# A minibinder for a Linum tenue Agenet domain protein

The target, an Agenet domain-containing protein from Linum tenue (possibly just one domain of it): MSNPSSSWIAQFNPGDRVEISPRDPGFRGSWYAGTVVRREAKNTNRYVVEYDQLYEDESGEKLLQETLDWIQLRPPPPPPEKKVQFKFEDEVEAFYSDGWWEGAIITEHSGGKFAVFLRGFEEQIVFEEKDLRLPVQWVKGKWEPRFEQVQREKEVS

The starting binder, 65 residues long: MDVEEAFRIVRKLFGPKGSPNPFFAMRKLYGVMEELEESDDPEDKKLLPILEEAYDVLREYIRSQ

The site on the target has an aromatic centre, formed by Phe27, Tyr32, Tyr96, Trp101 and Phe121. Around it lie acidic residues, including Asp24, Glu123 and a loop carrying Glu56, Asp57 and Glu58. The binder lays its second helix across the centre, while the loop before that helix faces the acidic loop and the third helix reaches target Glu123.

Every structure here, and every verdict on whether a swap strengthens, weakens or preserves binding, is computed rather than measured. All swaps are in the binder, and each design is built from and compared with the best design so far.

## The second helix and the aromatic centre

Provided Lys28→Asn/Arg59→His is present, the binder's hold on the target is predicted to loosen sharply. In the starting design, Lys28 on the second helix forms a salt bridge with target Asp24, while Arg59 on the third only grazes target Glu123. The variant has no reliable bound structure. Losing positive charge beside an acidic surface is a plausible cause, though neither swap can be blamed alone.

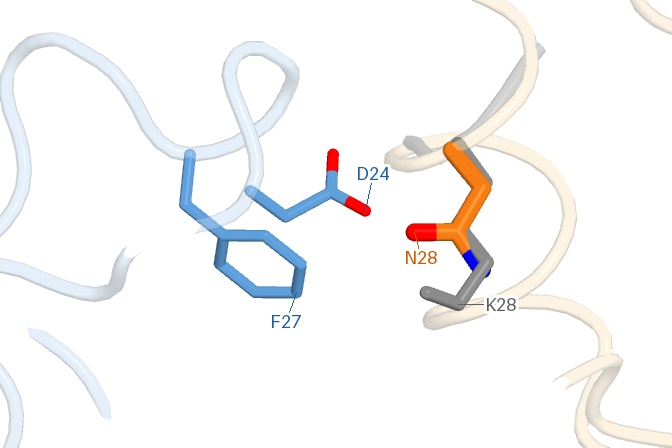
Lys28→Asn overlaid on the earlier pose, with the old side chain gray, the new one orange, and target Asp24 and Phe27 blue. Here and below, any dashes link polar atoms that lie close in one sampled model; the text goes by what most predictions agree on, which may be fewer bonds.

Let's talk about Pro20→Gly/Arg27→Tyr. It is predicted to hurt binding badly. Pro20, in the binder's loop, rests against target Asp57. Arg27 lies against target Phe27, Trp101 and Phe121 and hydrogen-bonds to the backbone of target Gly26 and Gly120. The variant cannot be placed with confidence, perhaps because glycine loosens the loop or a rigid ring cannot follow arginine's path.

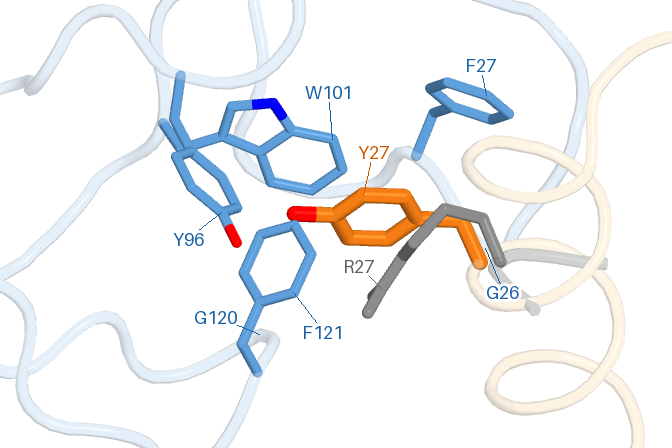
Arg27→Tyr overlaid on the earlier pose, near target Phe27, Trp101 and Phe121.

Our model estimates that Phe23→Trp/Arg27→Ile greatly diminishes binding. Binder Phe23 nestles against target Ser97, Trp101 and Phe121, where tryptophan may be too bulky, and isoleucine cannot supply arginine's side-chain hydrogen bonds. No dependable pose emerges to check either idea.

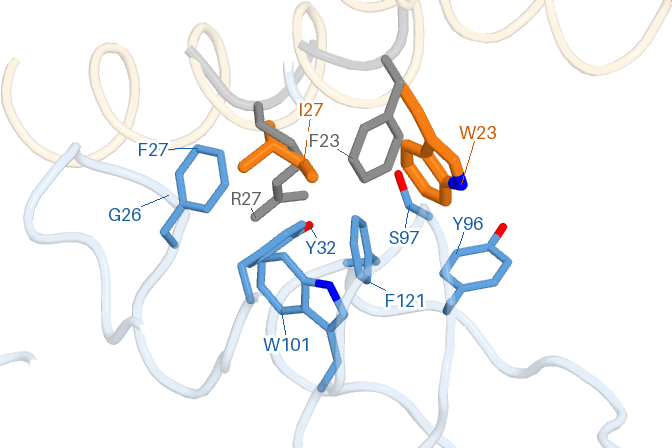
Phe23→Trp/Arg27→Ile among target Phe27, Tyr96, Trp101 and Phe121.

Ala25→Met is predicted to be roughly binding-neutral. Although this position is on the second helix, neither side chain touches the target steadily, so the extra hydrophobic surface seems to go unused. Alanine stays.

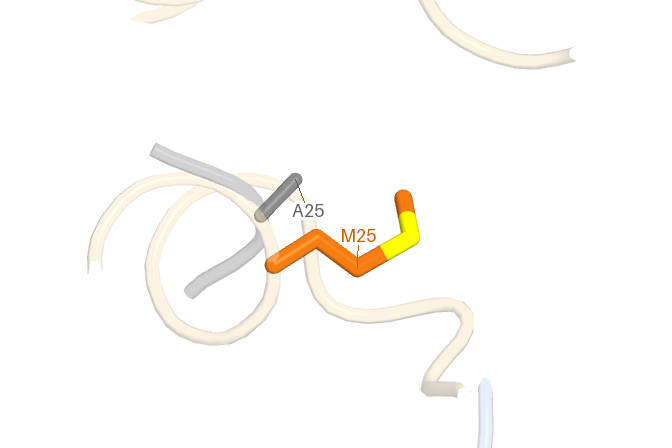
Ala25→Met, with no target residue near enough to draw.

The Tyr30→Ile variant shows much weaker predicted binding. Binder Tyr30 hydrogen-bonds to target Glu122, which isoleucine's side chain cannot do, and the variant's placement becomes uncertain. That bond may matter in the starting arrangement, or isoleucine may simply fit poorly there.

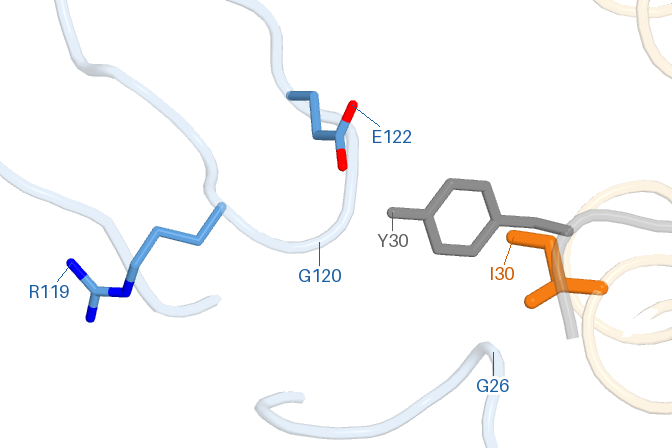
Tyr30→Ile near target Gly26, Gly120 and Glu122.

Provided Arg27→Leu/Glu35→Ile is present, the binder's grip is expected to slacken greatly. Binder Glu35 only brushes target Pro25, so suspicion falls on the loss of the well-connected Arg27. With paired swaps and no trustworthy pose, that remains an inference. The starting design is still the best so far.

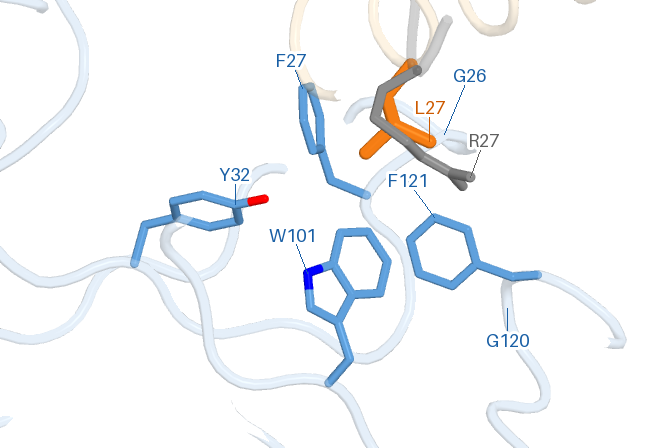
Arg27→Leu beside target Phe27, Trp101 and Phe121.

Let's talk about Phe24→Tyr. It helps predicted binding and is carried forward. Phenylalanine here touches target Phe27 and Leu54, whereas tyrosine keeps only the Phe27 contact. The swap preserves an aromatic ring and adds a hydroxyl, but no new hydrogen bond appears, so the contacts do not explain the gain.

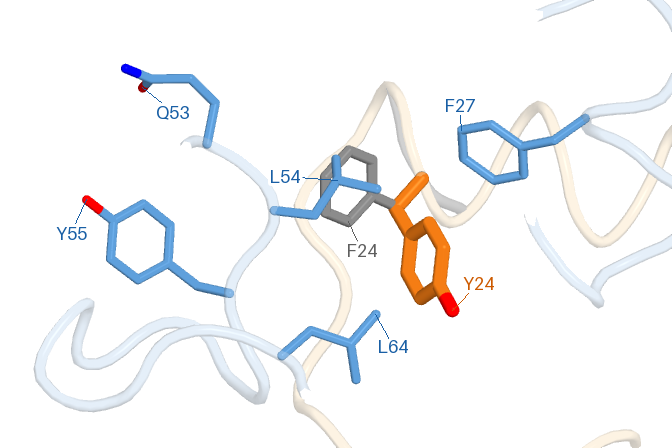
Phe24→Tyr near target Phe27, Leu54 and Tyr55.

Our model estimates that Met26→Ala/Arg27→Met boosts binding, and both swaps join Tyr24 in the best design so far. Ala26 gives up a contact with target Phe121. Met27 loses arginine's hydrogen bonds but still lies against target Phe27, Trp101 and Phe121. Like arginine, and unlike tyrosine, isoleucine or leucine, methionine is unbranched and flexible, which may suit the space between these rings, though each came with a different companion swap.

The binder also shifts. Its Glu34 loses a salt bridge to target Arg28, while its loop gains contacts: Pro16 meets target Asp57, and Lys17 touches target Leu64 and makes a backbone-to-backbone hydrogen bond with target Glu56.

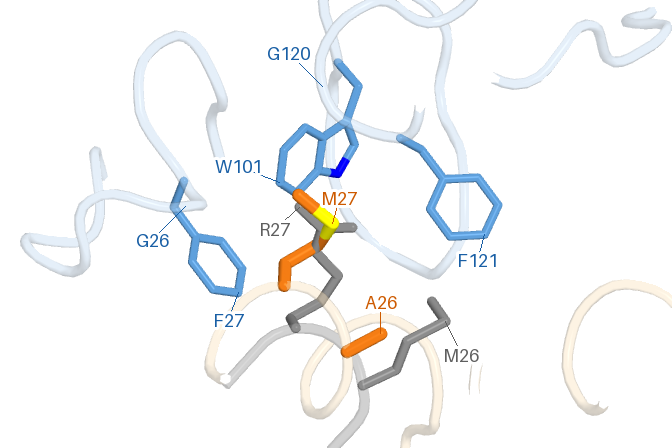
Met26→Ala/Arg27→Met beside target Phe27, Trp101 and Phe121.

## The binder's loop and the flanks of the site

Lys17→Trp/Lys28→Gln is a large predicted loss for binding. Lys17 makes the loop contacts just described, and Lys28 leans on target Phe27 while pairing with target Asp24. Both replacements are uncharged, and no convincing complex results. As with Asn28, the missing salt bridge is a suspect, but the bulky tryptophan could also contribute.

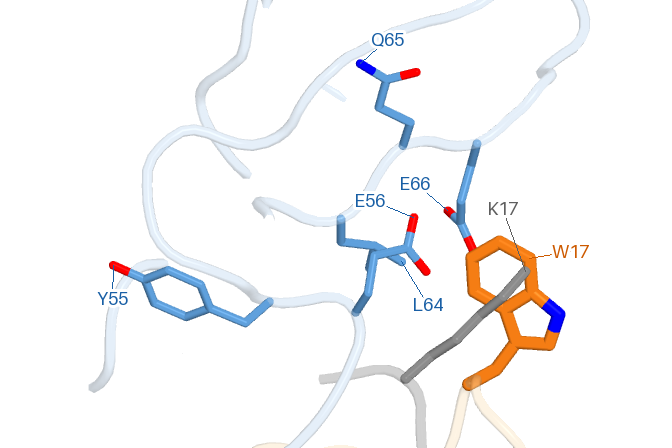
Lys17→Trp overlaid on the earlier pose, near target Glu56 and Leu64.

The Gly18→Thr variant shows sharply reduced binding in the model. The backbone of Gly18 hydrogen-bonds to that of target Tyr55, whereas Thr18 pairs with target Glu56. Binder Lys17 gains salt bridges to target Glu56 and Asp57 but loses its backbone bond and its contact with target Leu64, and binder Pro16 leaves target Asp57. Glycine probably permits a loop shape that threonine disfavors, and the new charge pairs do not make up for it.

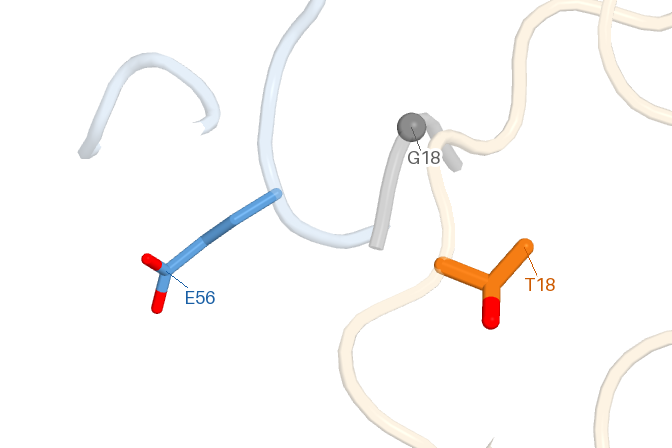
Gly18→Thr beside target Glu56, with the old binder overlaid on the new pose.

Provided Phe23→Leu/Arg63→Glu is present, the modelled hold weakens drastically, and the binder has no clear placement. Leucine offers less flat surface than Phe23 to target Tyr96, Trp101 and Phe121. On the third helix, Glu63 replaces a salt bridge to target Glu123 with a like charge. Either change could be responsible.

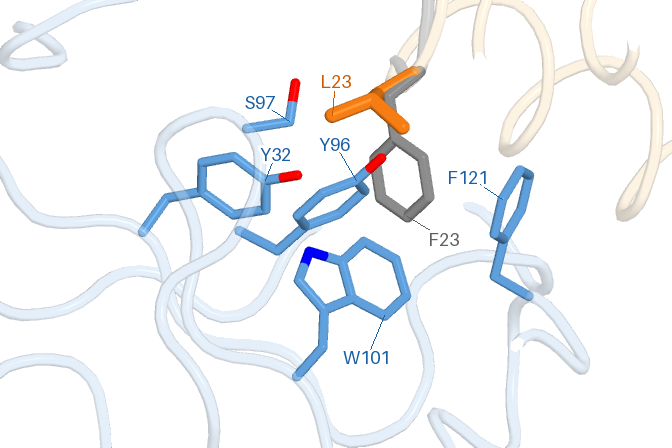
Phe23→Leu overlaid on the earlier pose, among target Tyr96, Trp101 and Phe121.

## Around target Tyr96 and Phe121

Let's talk about Val57→Thr/Ile62→Ala. It is predicted to help binding, and both third-helix swaps are kept. Position 57 has no steady target contact before or after, and Ala62 gives up isoleucine's contact with target Phe121.

Elsewhere, binder Tyr30 now meets target Phe121, binder Arg59 hydrogen-bonds to target Tyr96, and binder Glu34 regains target Arg28. In exchange, binder Asn21, Met27 and Lys28 lose contacts with target Ser97, Gly120 and Phe27, respectively. A smaller side chain may let the helices settle differently, but neither swap earns the credit alone.

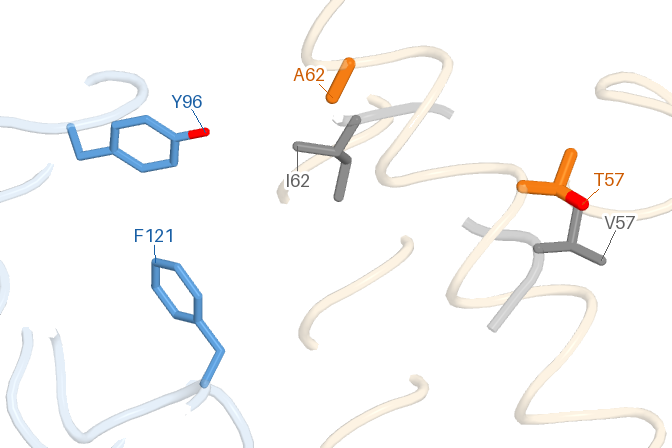
Val57→Thr/Ile62→Ala with target Tyr96 and Phe121.

Our model estimates that Phe23→Tyr severely diminishes binding. Phe23 sits among target Tyr96, Ser97, Trp101 and Phe121, and adding just a hydroxyl leaves no reliable pose. This pocket may lack room for the group, or fail to repay the cost of stripping away its water.

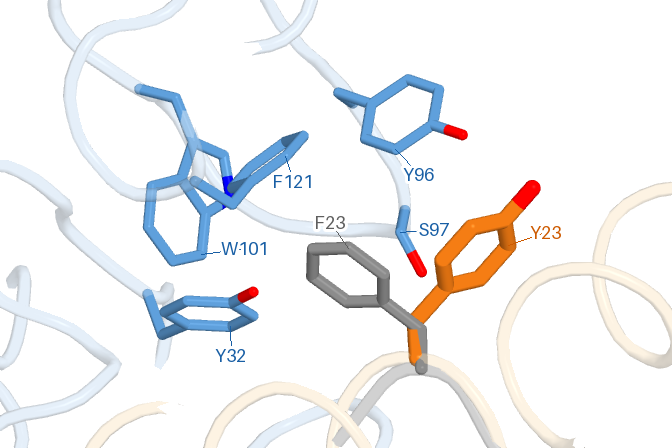
Phe23→Tyr overlaid on the earlier pose, among target Tyr96, Ser97, Trp101 and Phe121.

## Along the target's acidic loop

Pro16→Val/Lys17→Arg is a computed loss for binding. Val16 only skims target Asp57, where proline rested. Arg17 forms a salt bridge with target Glu56 in place of lysine's backbone bond and its contact with target Leu64. Binder Gly18 and Ser19 also let go of target Tyr55 and Asp57, respectively. Again, backbone pairing appears to be worth more than an added salt bridge.

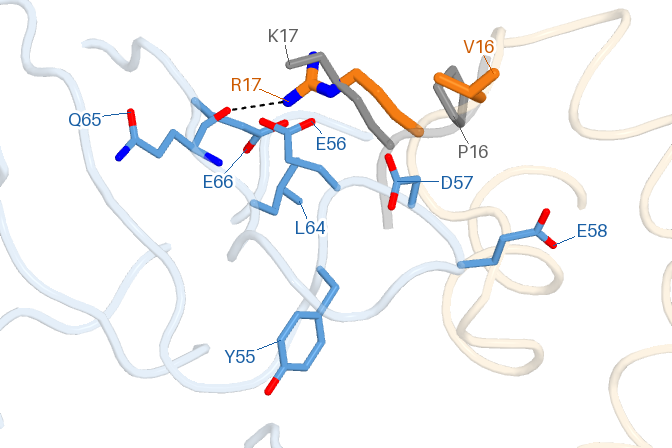
Pro16→Val/Lys17→Arg near target Tyr55, Glu56, Asp57 and Leu64.

The Ser19→Arg variant shows reduced predicted binding. Serine touches target Asp57 and Glu58, while arginine keeps only Glu58 and forms no salt bridge. Binder Pro16 loses target Asp57 too, suggesting that the long side chain disturbs the loop's fit despite its complementary charge.

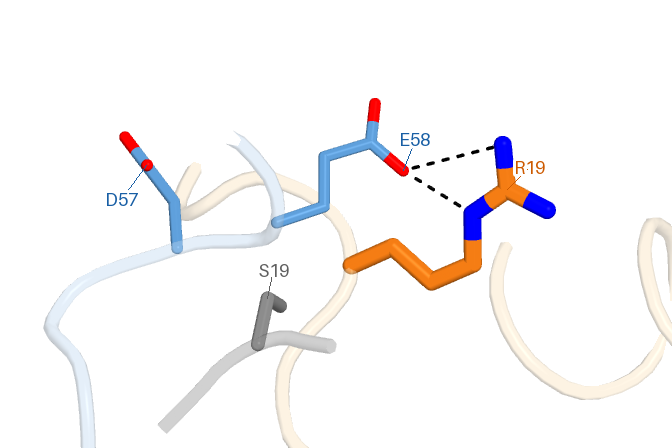
Ser19→Arg beside target Asp57 and Glu58.

Provided Lys17→Glu/Ser19→Thr is present, the binder's hold is expected to stay about the same, and the pair is not kept. Glu17 preserves the backbone bond to target Glu56 and the contact with target Leu64, which suggests that charge is secondary here. Thr19 has no steady contact, but binder Pro20 picks up target Asp57. Binder Glu34 also comes near the like-charged target Glu122.

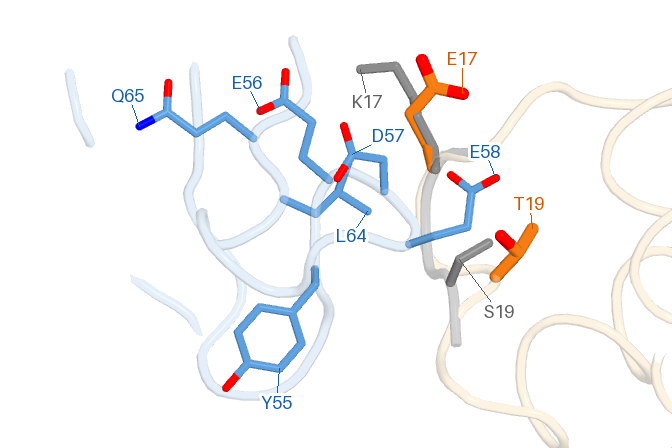
Lys17→Glu/Ser19→Thr near target Glu56, Asp57, Glu58 and Leu64.

## The aromatic pocket and its rim

Let's talk about Phe23→Tyr/Tyr55→Phe. It is predicted to hurt binding greatly. This time Tyr23 keeps phenylalanine's neighbours, while binder Phe55 loses tyrosine's faint touch on target Phe121. Binder Asn21 gains hydrogen bonds to target Ser97 and Asp98, but binder Tyr30, Glu34 and Arg59 lose their links to target Phe121, Arg28 and Tyr96, respectively. Given its effect alone, Tyr23 is the likelier cause.

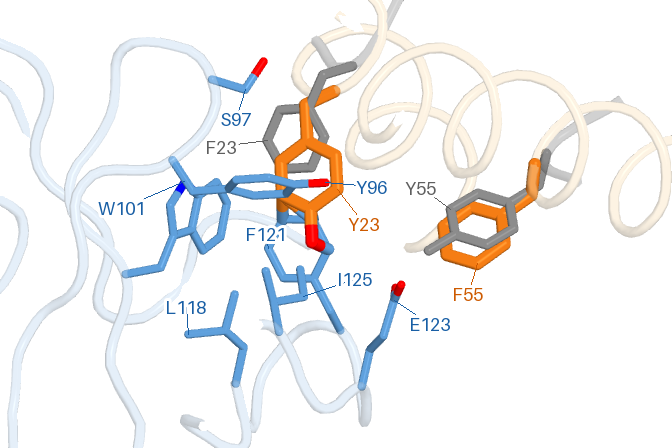
Phe23→Tyr/Tyr55→Phe with target Tyr96, Trp101 and Phe121.

Our model estimates that Pro20→Ser/Tyr30→Val boosts binding, making this the best design so far. Ser20 rests on target Glu58, which proline hardly reached, and Val30 meets target Gly26 instead of Phe121. Binder Ser19 now hydrogen-bonds to the backbone and side chain of target Glu58, and binder Asn21 to target Ser97, although binder Arg59 loses its bond to target Tyr96.

Removing proline may free the loop to make these bonds. Valine's contrast with the earlier isoleucine could reflect its smaller size, its companion swap or the shifted pose, in which Tyr30 no longer bonds to target Glu122.

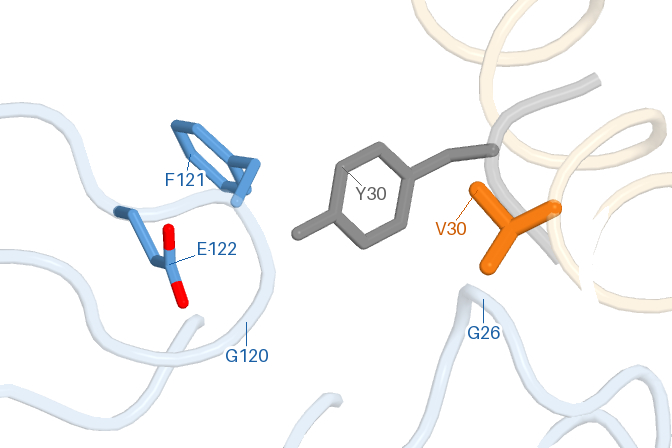
Tyr30→Val near target Gly26, Phe121 and Glu122.

Phe23→Met/Arg59→Met is a predicted loss for binding. Met23 touches the same pocket residues as phenylalanine but has no ring to set against theirs. Met59 stays on target Phe121 but lacks arginine's salt bridge to target Glu123. At target Glu58, binder Arg11 gains a salt bridge while binder Ser19 loses its hydrogen bonds. Both swaps may contribute, and neither is kept.

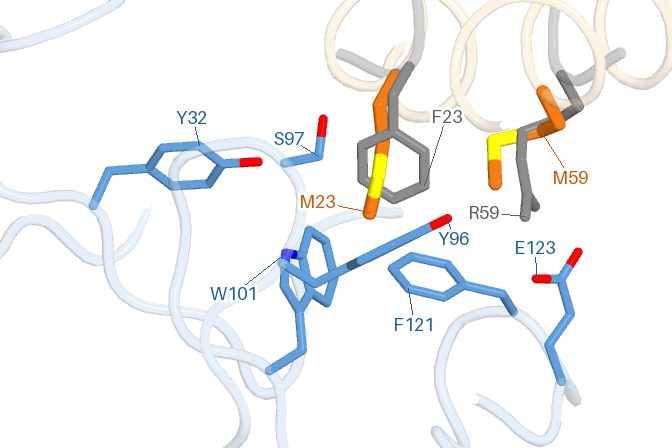
Phe23→Met/Arg59→Met with target Tyr96, Trp101, Phe121 and Glu123.

## The whole interface

The best design overall carries Pro20→Ser/Phe24→Tyr/Met26→Ala/Arg27→Met/Tyr30→Val/Val57→Thr/Ile62→Ala. It is predicted to bind far better than the start, and its interface is modelled with confidence.

Its sequence: MDVEEAFRIVRKLFGPKGSSNPFYAAMKLVGVMEELEESDDPEDKKLLPILEEAYDTLREYARSQ

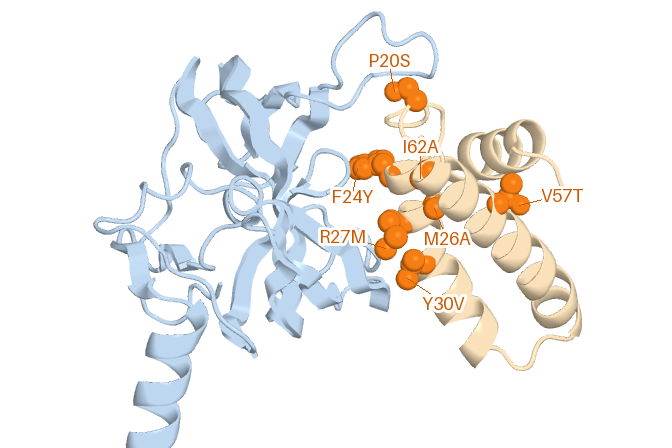
The final complex, with the target pale blue, the binder pale orange, and side chains that differ from the start as orange spheres.

At the target's aromatic centre, the predictions favor phenylalanine at binder position 23, tyrosine at 24 and flexible methionine at 27, accompanied by smaller residues at 26, 30 and 62. On the flanks they favor keeping binder Lys28 opposite target Asp24, and binder Arg59 and Arg63 opposite target Glu123, although that evidence comes only from paired swaps.

Along the acidic loop, the predictions favor backbone fit and hydrogen bonds: proline at binder position 16, a residue at 17 that preserves backbone pairing, glycine at 18 and small polar serines at 19 and 20. They argue against replacing the binder's Phe23 or Gly18, against adding arginine to its loop merely to match the target's charge, and, more tentatively, against branched or ring-shaped side chains at position 27.